Client: The target is a secreted protein from Actinomycetes, or possibly one domain of it: MTQLKFDAKVSASAQEALEAHVRPMYDQPGSRRMAIIEFAAIERVEPAPGTEKEPSVRVRIVGLELPNQEQEGAVREAQRFLHLQRTARGTFDDDGQLELSESTLRLTGGMLAYLETARLRAGLAHWRDYAHRLVHGPDLTITEVRHEMQALAEGLTAILNTAHDHPDGDDG

The starting minibinder has 70 residues: PEIIEERRVPSLVATIYRYGPNLPLLLVVRDPDGNVLRAILQLFDDPAENERKMRRTHRRVLREFGVDPD

A model of the two together, with the target as the first chain:
């Protein structure tokens, strides 16, 4: 098996990009940062035939950029999609499609955020249409109207409460 | 991401998302309460083929839920 070795040196450009982040990482053990990295293969070793030594390649970081706070979510989302693409490749059907479980979908935080927005929109549309039907439907007694208004208020409250409980941890 | 197709009926919402020029397409079907009923990822072809296959799957899935795809 060909071995991968990382060079201890990085390019000057990569070093400059990292400079401002070194002290904060030192001060905050366990902190994590996202980066987009380019490697260059700088050295290859082919052992003599018949030895037990394995071939190796050494790579150097030649490009590195860190997203700012506004960009970090998009970079994490791209990482999650590339990871899913790589790890699920053997399970795709003949059309290149894969069914995802809800738990797998949730782990992709960017898709979860879009799913949550779509859920909120669907809930609002449902209760807007409910109210529209009440206005344009048969006449109701005052008691019936109050009952329907309570149901509407409870439905909207449920939507708002679920929106408050968003996880924000490692997905972005 | 971009919504490239969405069908909304009282019983469900079926949406195709595109996450970028070379990223996968995702079909999500949700009930009115927001629960995910189906999630289908499309990979491994060129963008036009991916879109055609996912639009075909969108129609098939709508029929499976008893929804007229047209």
């Amino acid at each position: 098996m060909t071995q991968l070795k990382f060079d201890a040196k990085v390019s000057a450009s990569a070093q400059e990009a990292l400079e401002a982040h070194v002290r904060p990482m030192y001060d905050q053990p366990g902190s994590r940062r996202m980066a987009i990295i380019e490697f260059a293969a700088i050295e290859r070793v082919e052992p003599a035939p018949g030895t037990e030594k394995e071939p190796s390649v050494r790579v150097r970081i030649v490009g590195l950029e860190l997203p700012n706070q506004e960009q970090e979510g998009a970079v994490r989302e791209a990482q999650r999609f590339l990871h899913l693409q790589r790890t699920a490749r053997g399970t795709f059907d003949d059309d290149g499609q894969l069914e995802l479980s809800e738990s797998t979908l949730r782990l992709t935080g960017g898709m979860l955020a879009y799913l949550e927005t779509a859920r909120l929109r669907a809930g609002l549309a449902h209760w807007r249409d409910y109210a529209h039907r009440l206005v344009h439907g048969p006449d109701l007694t005052i008691t019936e109207v109050r009952h329907e208004m309570q149901a509407l208020a409870e439905g909207l409250t449920a939507i708002l409460n679920t929106a408050h409980d968003h996880p924000d941890g490692d997905d972005g | 991401p971009e919504i490239i197709e969405e069908r909304r009926v009282p019983s469900l919402v079926a949406t195709i998302y595109r996450y970028g020029p070379n990223l996968p397409l995702l079909l999500v079907v949700r009930d009115p309460d927001g629960n995910v009923l189906r999630a289908i990822l499309q990979l491994f072809d060129d963008p036009a083929e991916n879109e055609r296959k996912m639009r075909r799957t969108h129609r098939r899935v709508l029929r499976e839920f008893g929804v007229d795809p047209d």

Where does it sit?

Consultant: The structures and all effects on binding come from computer prediction, not from measurement. The binder's fourth strand pairs with the target's backbone at G96, L98 and L100. Nearby, the binder reaches the target's hydrophobic F81, F92 and L105 and forms salt bridges with D95 and E99. Each variant is compared with the template, the best design so far.

Client: What do the binder replacements F44->Q, M54->Q and R56->W do?

Consultant: F44 rests against the target's Q85, R89 and F92, M54 grazes Q97, and R56 forms the salt bridge with D95. The predicted effect is negative, with no reliable placement of the binder. Giving up an aromatic contact and a charge pair together may be the cause.

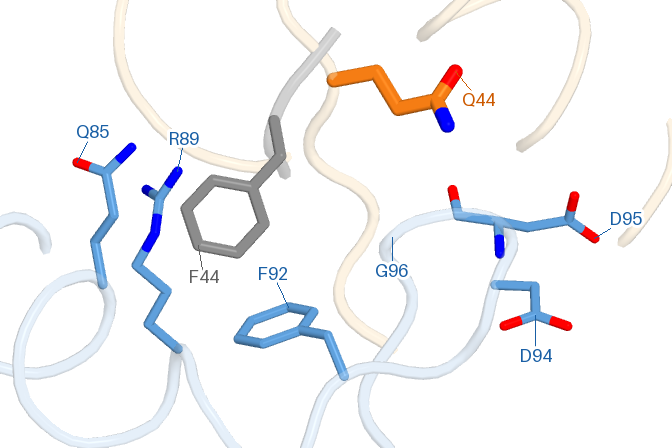
F44->Q is overlaid on the template's pose near target Q85, R89 and F92, with the old side chain gray, the new one orange and target residues blue. Throughout, dashed lines are the polar contacts of just the one model drawn; the description keeps to bonds found in a majority of the models.

Client: How about P1->L, Y19->P and K53->L?

Consultant: P1 and Y19 have no lasting target contact, while K53 lies against the target's D95. The modelled interaction gets weaker, and the pose is uncertain. Leucine cannot complement an aspartate's charge, and proline may distort the loop at 19.

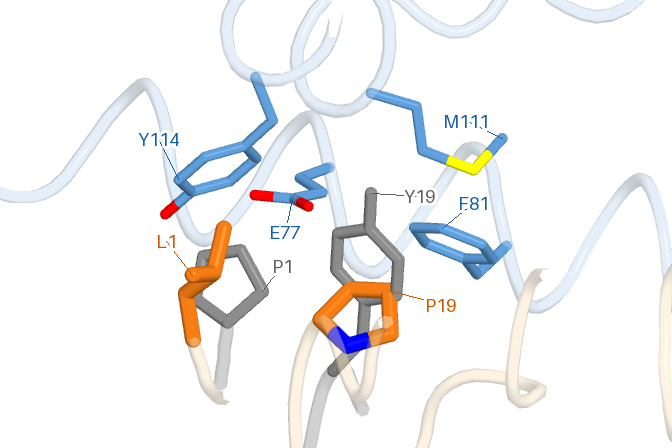
Y19->P and P1->L are overlaid near target E77, F81, M111 and Y114.

Client: And L26->F, R30->H and Q42->E?

Consultant: L26 touches the target's L105, R30 has no stable partner, and Q42 hydrogen-bonds to Q97 and the D95 backbone. Predicted binding is essentially unchanged, so the template stays. In a shifted pose, F26 meets a target patch including F81, L84 and M111, and H30 reaches L112. E42 keeps the bond to Q97 but loses the one to D95, and binder L43 loses its backbone bond to G96. Gains and losses seem to cancel.

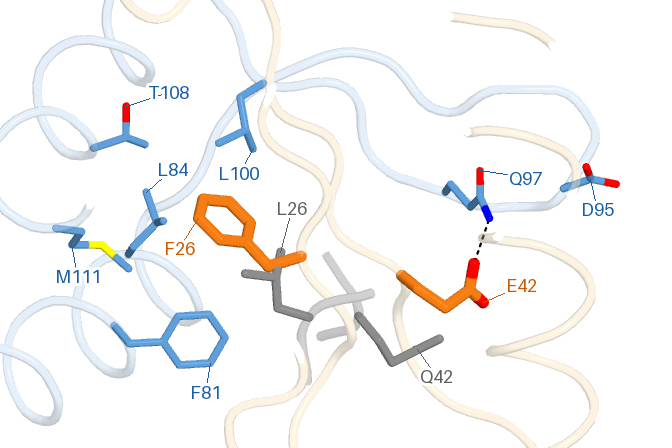
L26->F and Q42->E are shown with target F81, L84, D95, Q97 and M111.

Client: What about L26->E, R38->Q, F44->Y and D45->M?

Consultant: L26 and F44 make the contacts already described, R38 pairs with the target's E99, and D45 brushes D95. This variant is predicted to impair binding and has no dependable pose. Plausible costs are a charge beside the target's nonpolar L105 and a lost salt bridge.

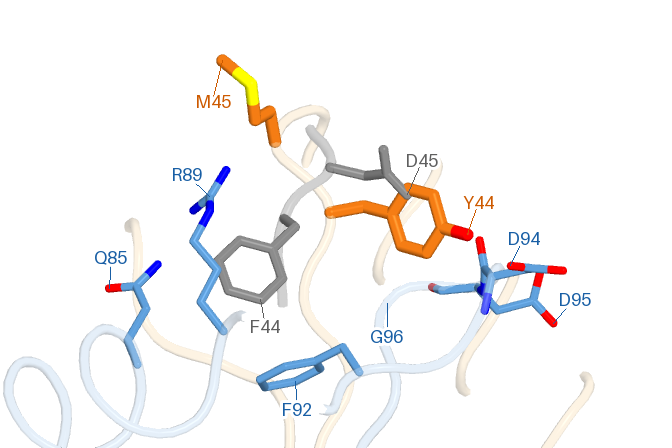
F44->Y and D45->M are overlaid near target Q85, R89, F92 and D95.

Client: Suppose we take D33->N, V36->I and Q42->K.

Consultant: D33 has no regular partner, V36 sits against the target's E102 and L105, and Q42 bonds to D95 and Q97. The effect on predicted binding is negative, leaving the placement unclear. Lysine can donate hydrogen bonds but, unlike glutamine or glutamate, cannot accept them, which may matter beside Q97.

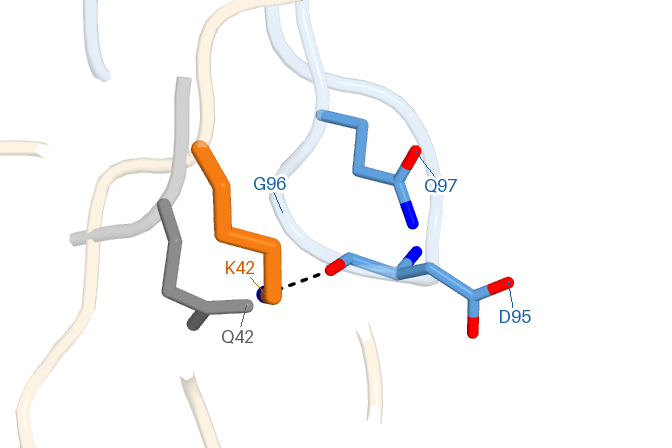
Q42->K is shown with target D95, G96 and Q97.

Client: And R30->K, I40->V, Q42->R and R56->L?

Consultant: R30 is unpaired, I40 and Q42 both contact the target's Q97, and R56 pairs with D95. Here the modelled interaction weakens, without a trustworthy pose. Arginine at 42 shares lysine's limitation and leucine removes a salt bridge, but neither can be singled out.

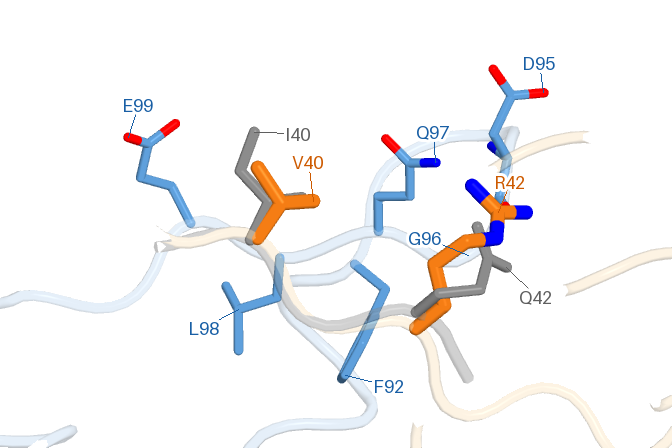
Q42->R and I40->V are overlaid near target D95, Q97 and E99.

Client: What comes of P1->V, Y19->F, R30->Q and K53->R?

Consultant: Of these, only K53 has a steady contact, with the target's D95. The predicted effect is positive, and this variant becomes the template. The pose shifts: V1 meets the target's Y114 and bonds through its backbone to E77 and Y114, F19 lies on M111 and L115, Q30 bonds to R119, and R53 bonds to the D95 backbone. Binder L26 leaves L105, and F44 leaves Q85 and F92. Wider coverage of the target's helices probably outweighs those losses, though the credit belongs to the set.

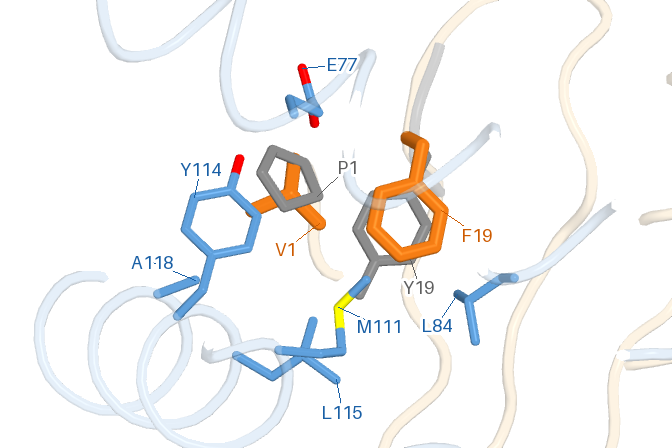
Y19->F and P1->V are shown in the new pose with target E77, M111, Y114 and L115.

Client: From there, what do V1->N, G34->S and V36->Y do?

Consultant: V1 holds the target's E77 and Y114, G34 skims E102, R106 and H164, and V36 nestles against E102, L105 and L112. The modelled interaction gets much weaker, and no pose is convincing. Asparagine may suit Y114's ring poorly, and tyrosine may be too large for valine's space.

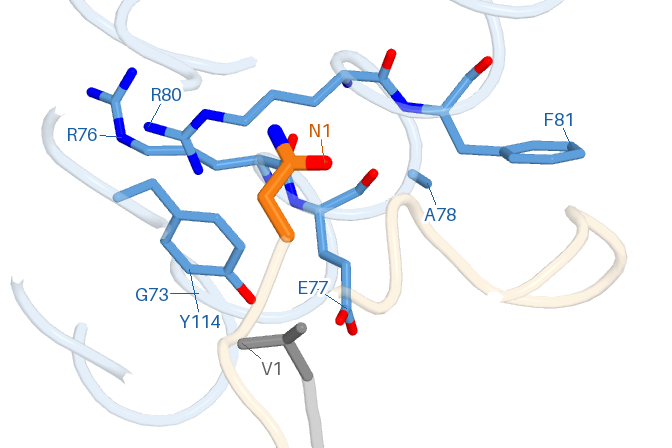
V1->N is overlaid near target E77, F81 and Y114.

Client: And Y17->H with A39->D?

Consultant: Y17 lies on the target's L115 and bonds to R119. A39 pairs with the L100 backbone and touches L100 and L105. These are predicted to impair binding severely, with the pose unresolved. Aspartate would put a charge between two leucines, and histidine offers L115 less nonpolar surface.

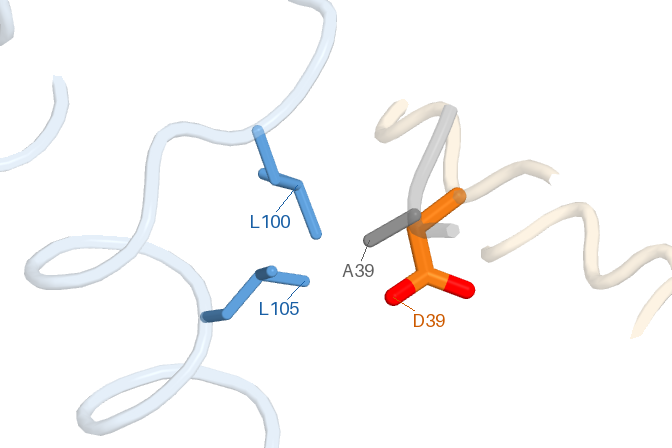
A39->D is shown with target L100 and L105.

Client: What about Y17->E, D31->E and R53->I?

Consultant: Y17 contacts the target's L115 and R119, D31 has no steady partner, and R53 bonds to the D95 backbone. The predicted effect is strongly negative, and the placement is doubtful. Glutamate could pair with R119 in principle, but it likely covers L115 poorly, and isoleucine's side chain cannot hydrogen-bond.

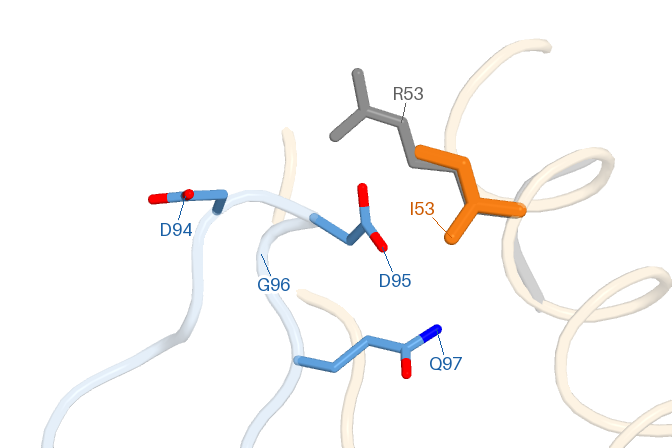
R53->I is overlaid near target D94, D95 and Q97.

Client: How do V1->I, R8->N, G34->Y and N35->M fare?

Consultant: V1 sits at the target's E77 and Y114, R8 lies near the like-charged R119, and G34 and N35 both graze E102. Modelled binding gets weaker, with no settled pose. The contacts give no clear explanation, although tyrosine may strain a loop built around glycine.

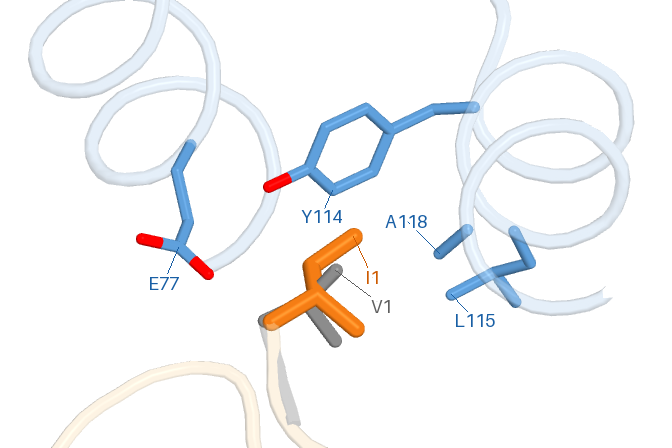
V1->I is overlaid near target E77, Y114 and A118.

Client: And T15->Y, V36->D and L41->V?

Consultant: T15 brushes the target's R119, and V36 touches E102, L105 and L112. L41 pairs with the L98 backbone while its side chain meets F92 and L100. The predicted effect is heavily negative, and the binder finds no secure position. Aspartate could repel E102, and valine may be too short to reach F92.

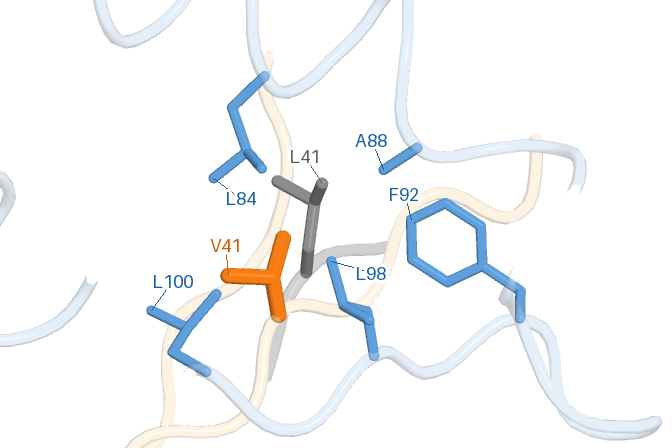
L41->V is shown with target F92, L98 and L100.

Client: What happens with L41->M and D68->N?

Consultant: L41 makes those same contacts with the target's F92, L98 and L100, and D68 has no lasting ones. The modelled interaction gets much stronger, making this the template. M41 keeps the backbone pairing and now lies against F81, Q85, F92, L98 and L100. Binder F19 trades M111 for F81, and G20 takes over V1's bond to E77. Since N68 stays unengaged, the long, flexible methionine filling a mostly nonpolar pocket is the likelier cause, though it is not tested alone.

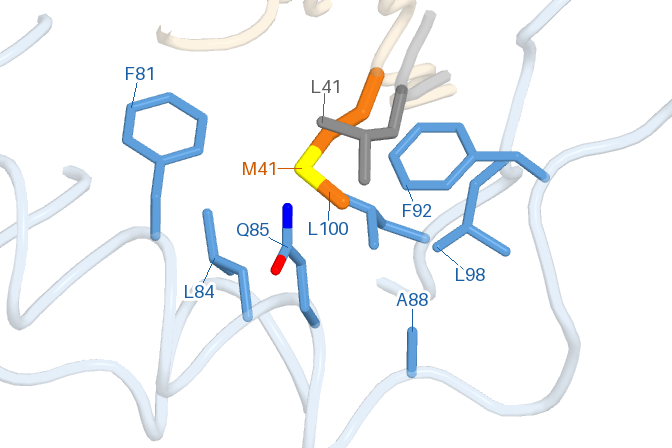
L41->M is shown with target F81, Q85, F92, L98 and L100.

Client: And A14->S, Y17->F and N50->Q?

Consultant: A14 and N50 have no steady contacts, while Y17 touches the target's L115 and R119 and hydrogen-bonds to the latter. The variant is predicted to improve binding and becomes the template. F17 gives up that bond but adds A118, while S14 and Q50 remain without partners. Binder E6 gains a salt bridge with R119, and R8 turns from R119 to I159. This suggests the ring at 17 matters more than its hydroxyl, though the other replacements may contribute.

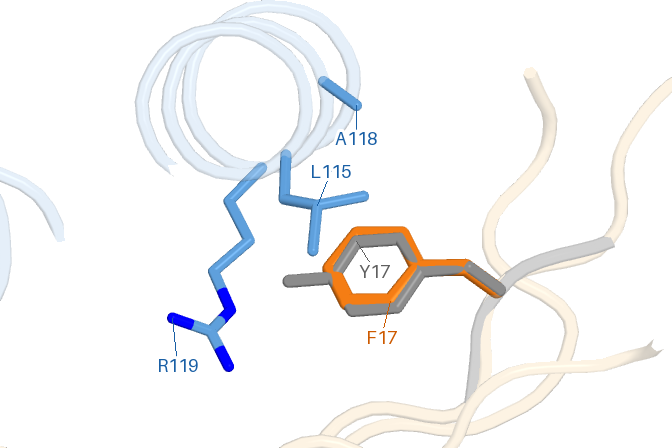
Y17->F is shown with target L115, A118 and R119.

Client: What about R8->K, F19->L and I40->T?

Consultant: R8 touches the target's I159 and bonds to T162, F19 sits among E77, F81, Y114 and L115, and I40 lies on Q97. The modelled interaction becomes far weaker. T40 keeps its contact, but K8 loses its partners and L19 only skims E77, M111 and L115. Binder backbone bonds to E77, R106 and R119 also disappear. Lysine probably lacks arginine's reach, and leucine the ring's breadth.

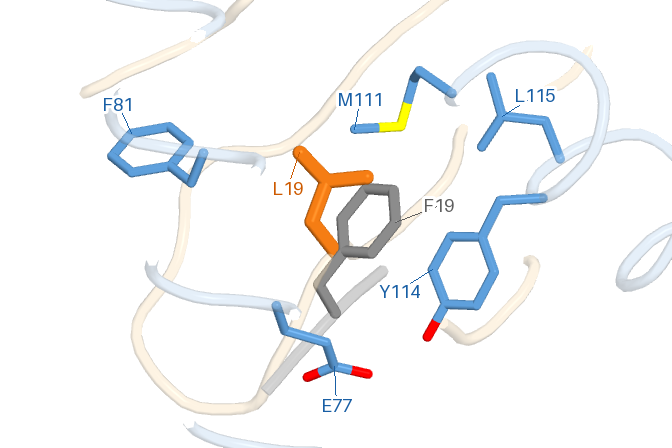
F19->L is shown with target E77, F81, Y114 and L115.

Client: Which design comes out best overall?

Consultant: The template carrying P1->V, A14->S, Y17->F, Y19->F, R30->Q, L41->M, N50->Q, K53->R and D68->N. It is predicted to bind far better than the start, with a confidently modelled interface: VEIIEERRVPSLVSTIFRFGPNLPLLLVVQDPDGNVLRAIMQLFDDPAEQERRMRRTHRRVLREFGVNPD

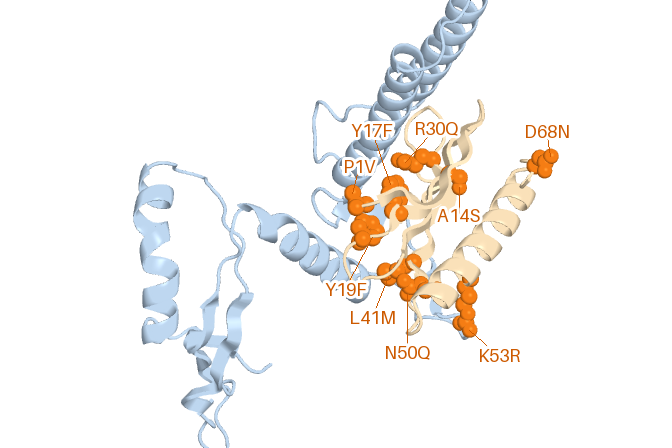
The final complex shows the target in pale blue, the binder in pale orange and side chains that differ from the start as orange spheres.

Client: So what does this target want from a binder?

Consultant: The predictions favor a strand paired with the target's G96, L98 and L100, with a small side chain at binder position 39 and methionine at 41 reaching F81 and F92. Around it, they favor polar partners: binder Q42 for the target's Q97, R38 for E99 and R53 for D95.

On the target's helices, they favor phenylalanines at binder 17 and 19, covering L115, F81 and Y114, and compact valines at 1 and 36. The target's R119 takes polar partners such as binder E6 and Q30, while binder R8 reaches I159 and T162.

They disfavor acidic residues at binder 17, 36 and 39, basic ones at 42, aliphatic ones at 53, and shorter side chains at 8, 19 and 41. Because every variant combines replacements, each single-position preference remains an inference.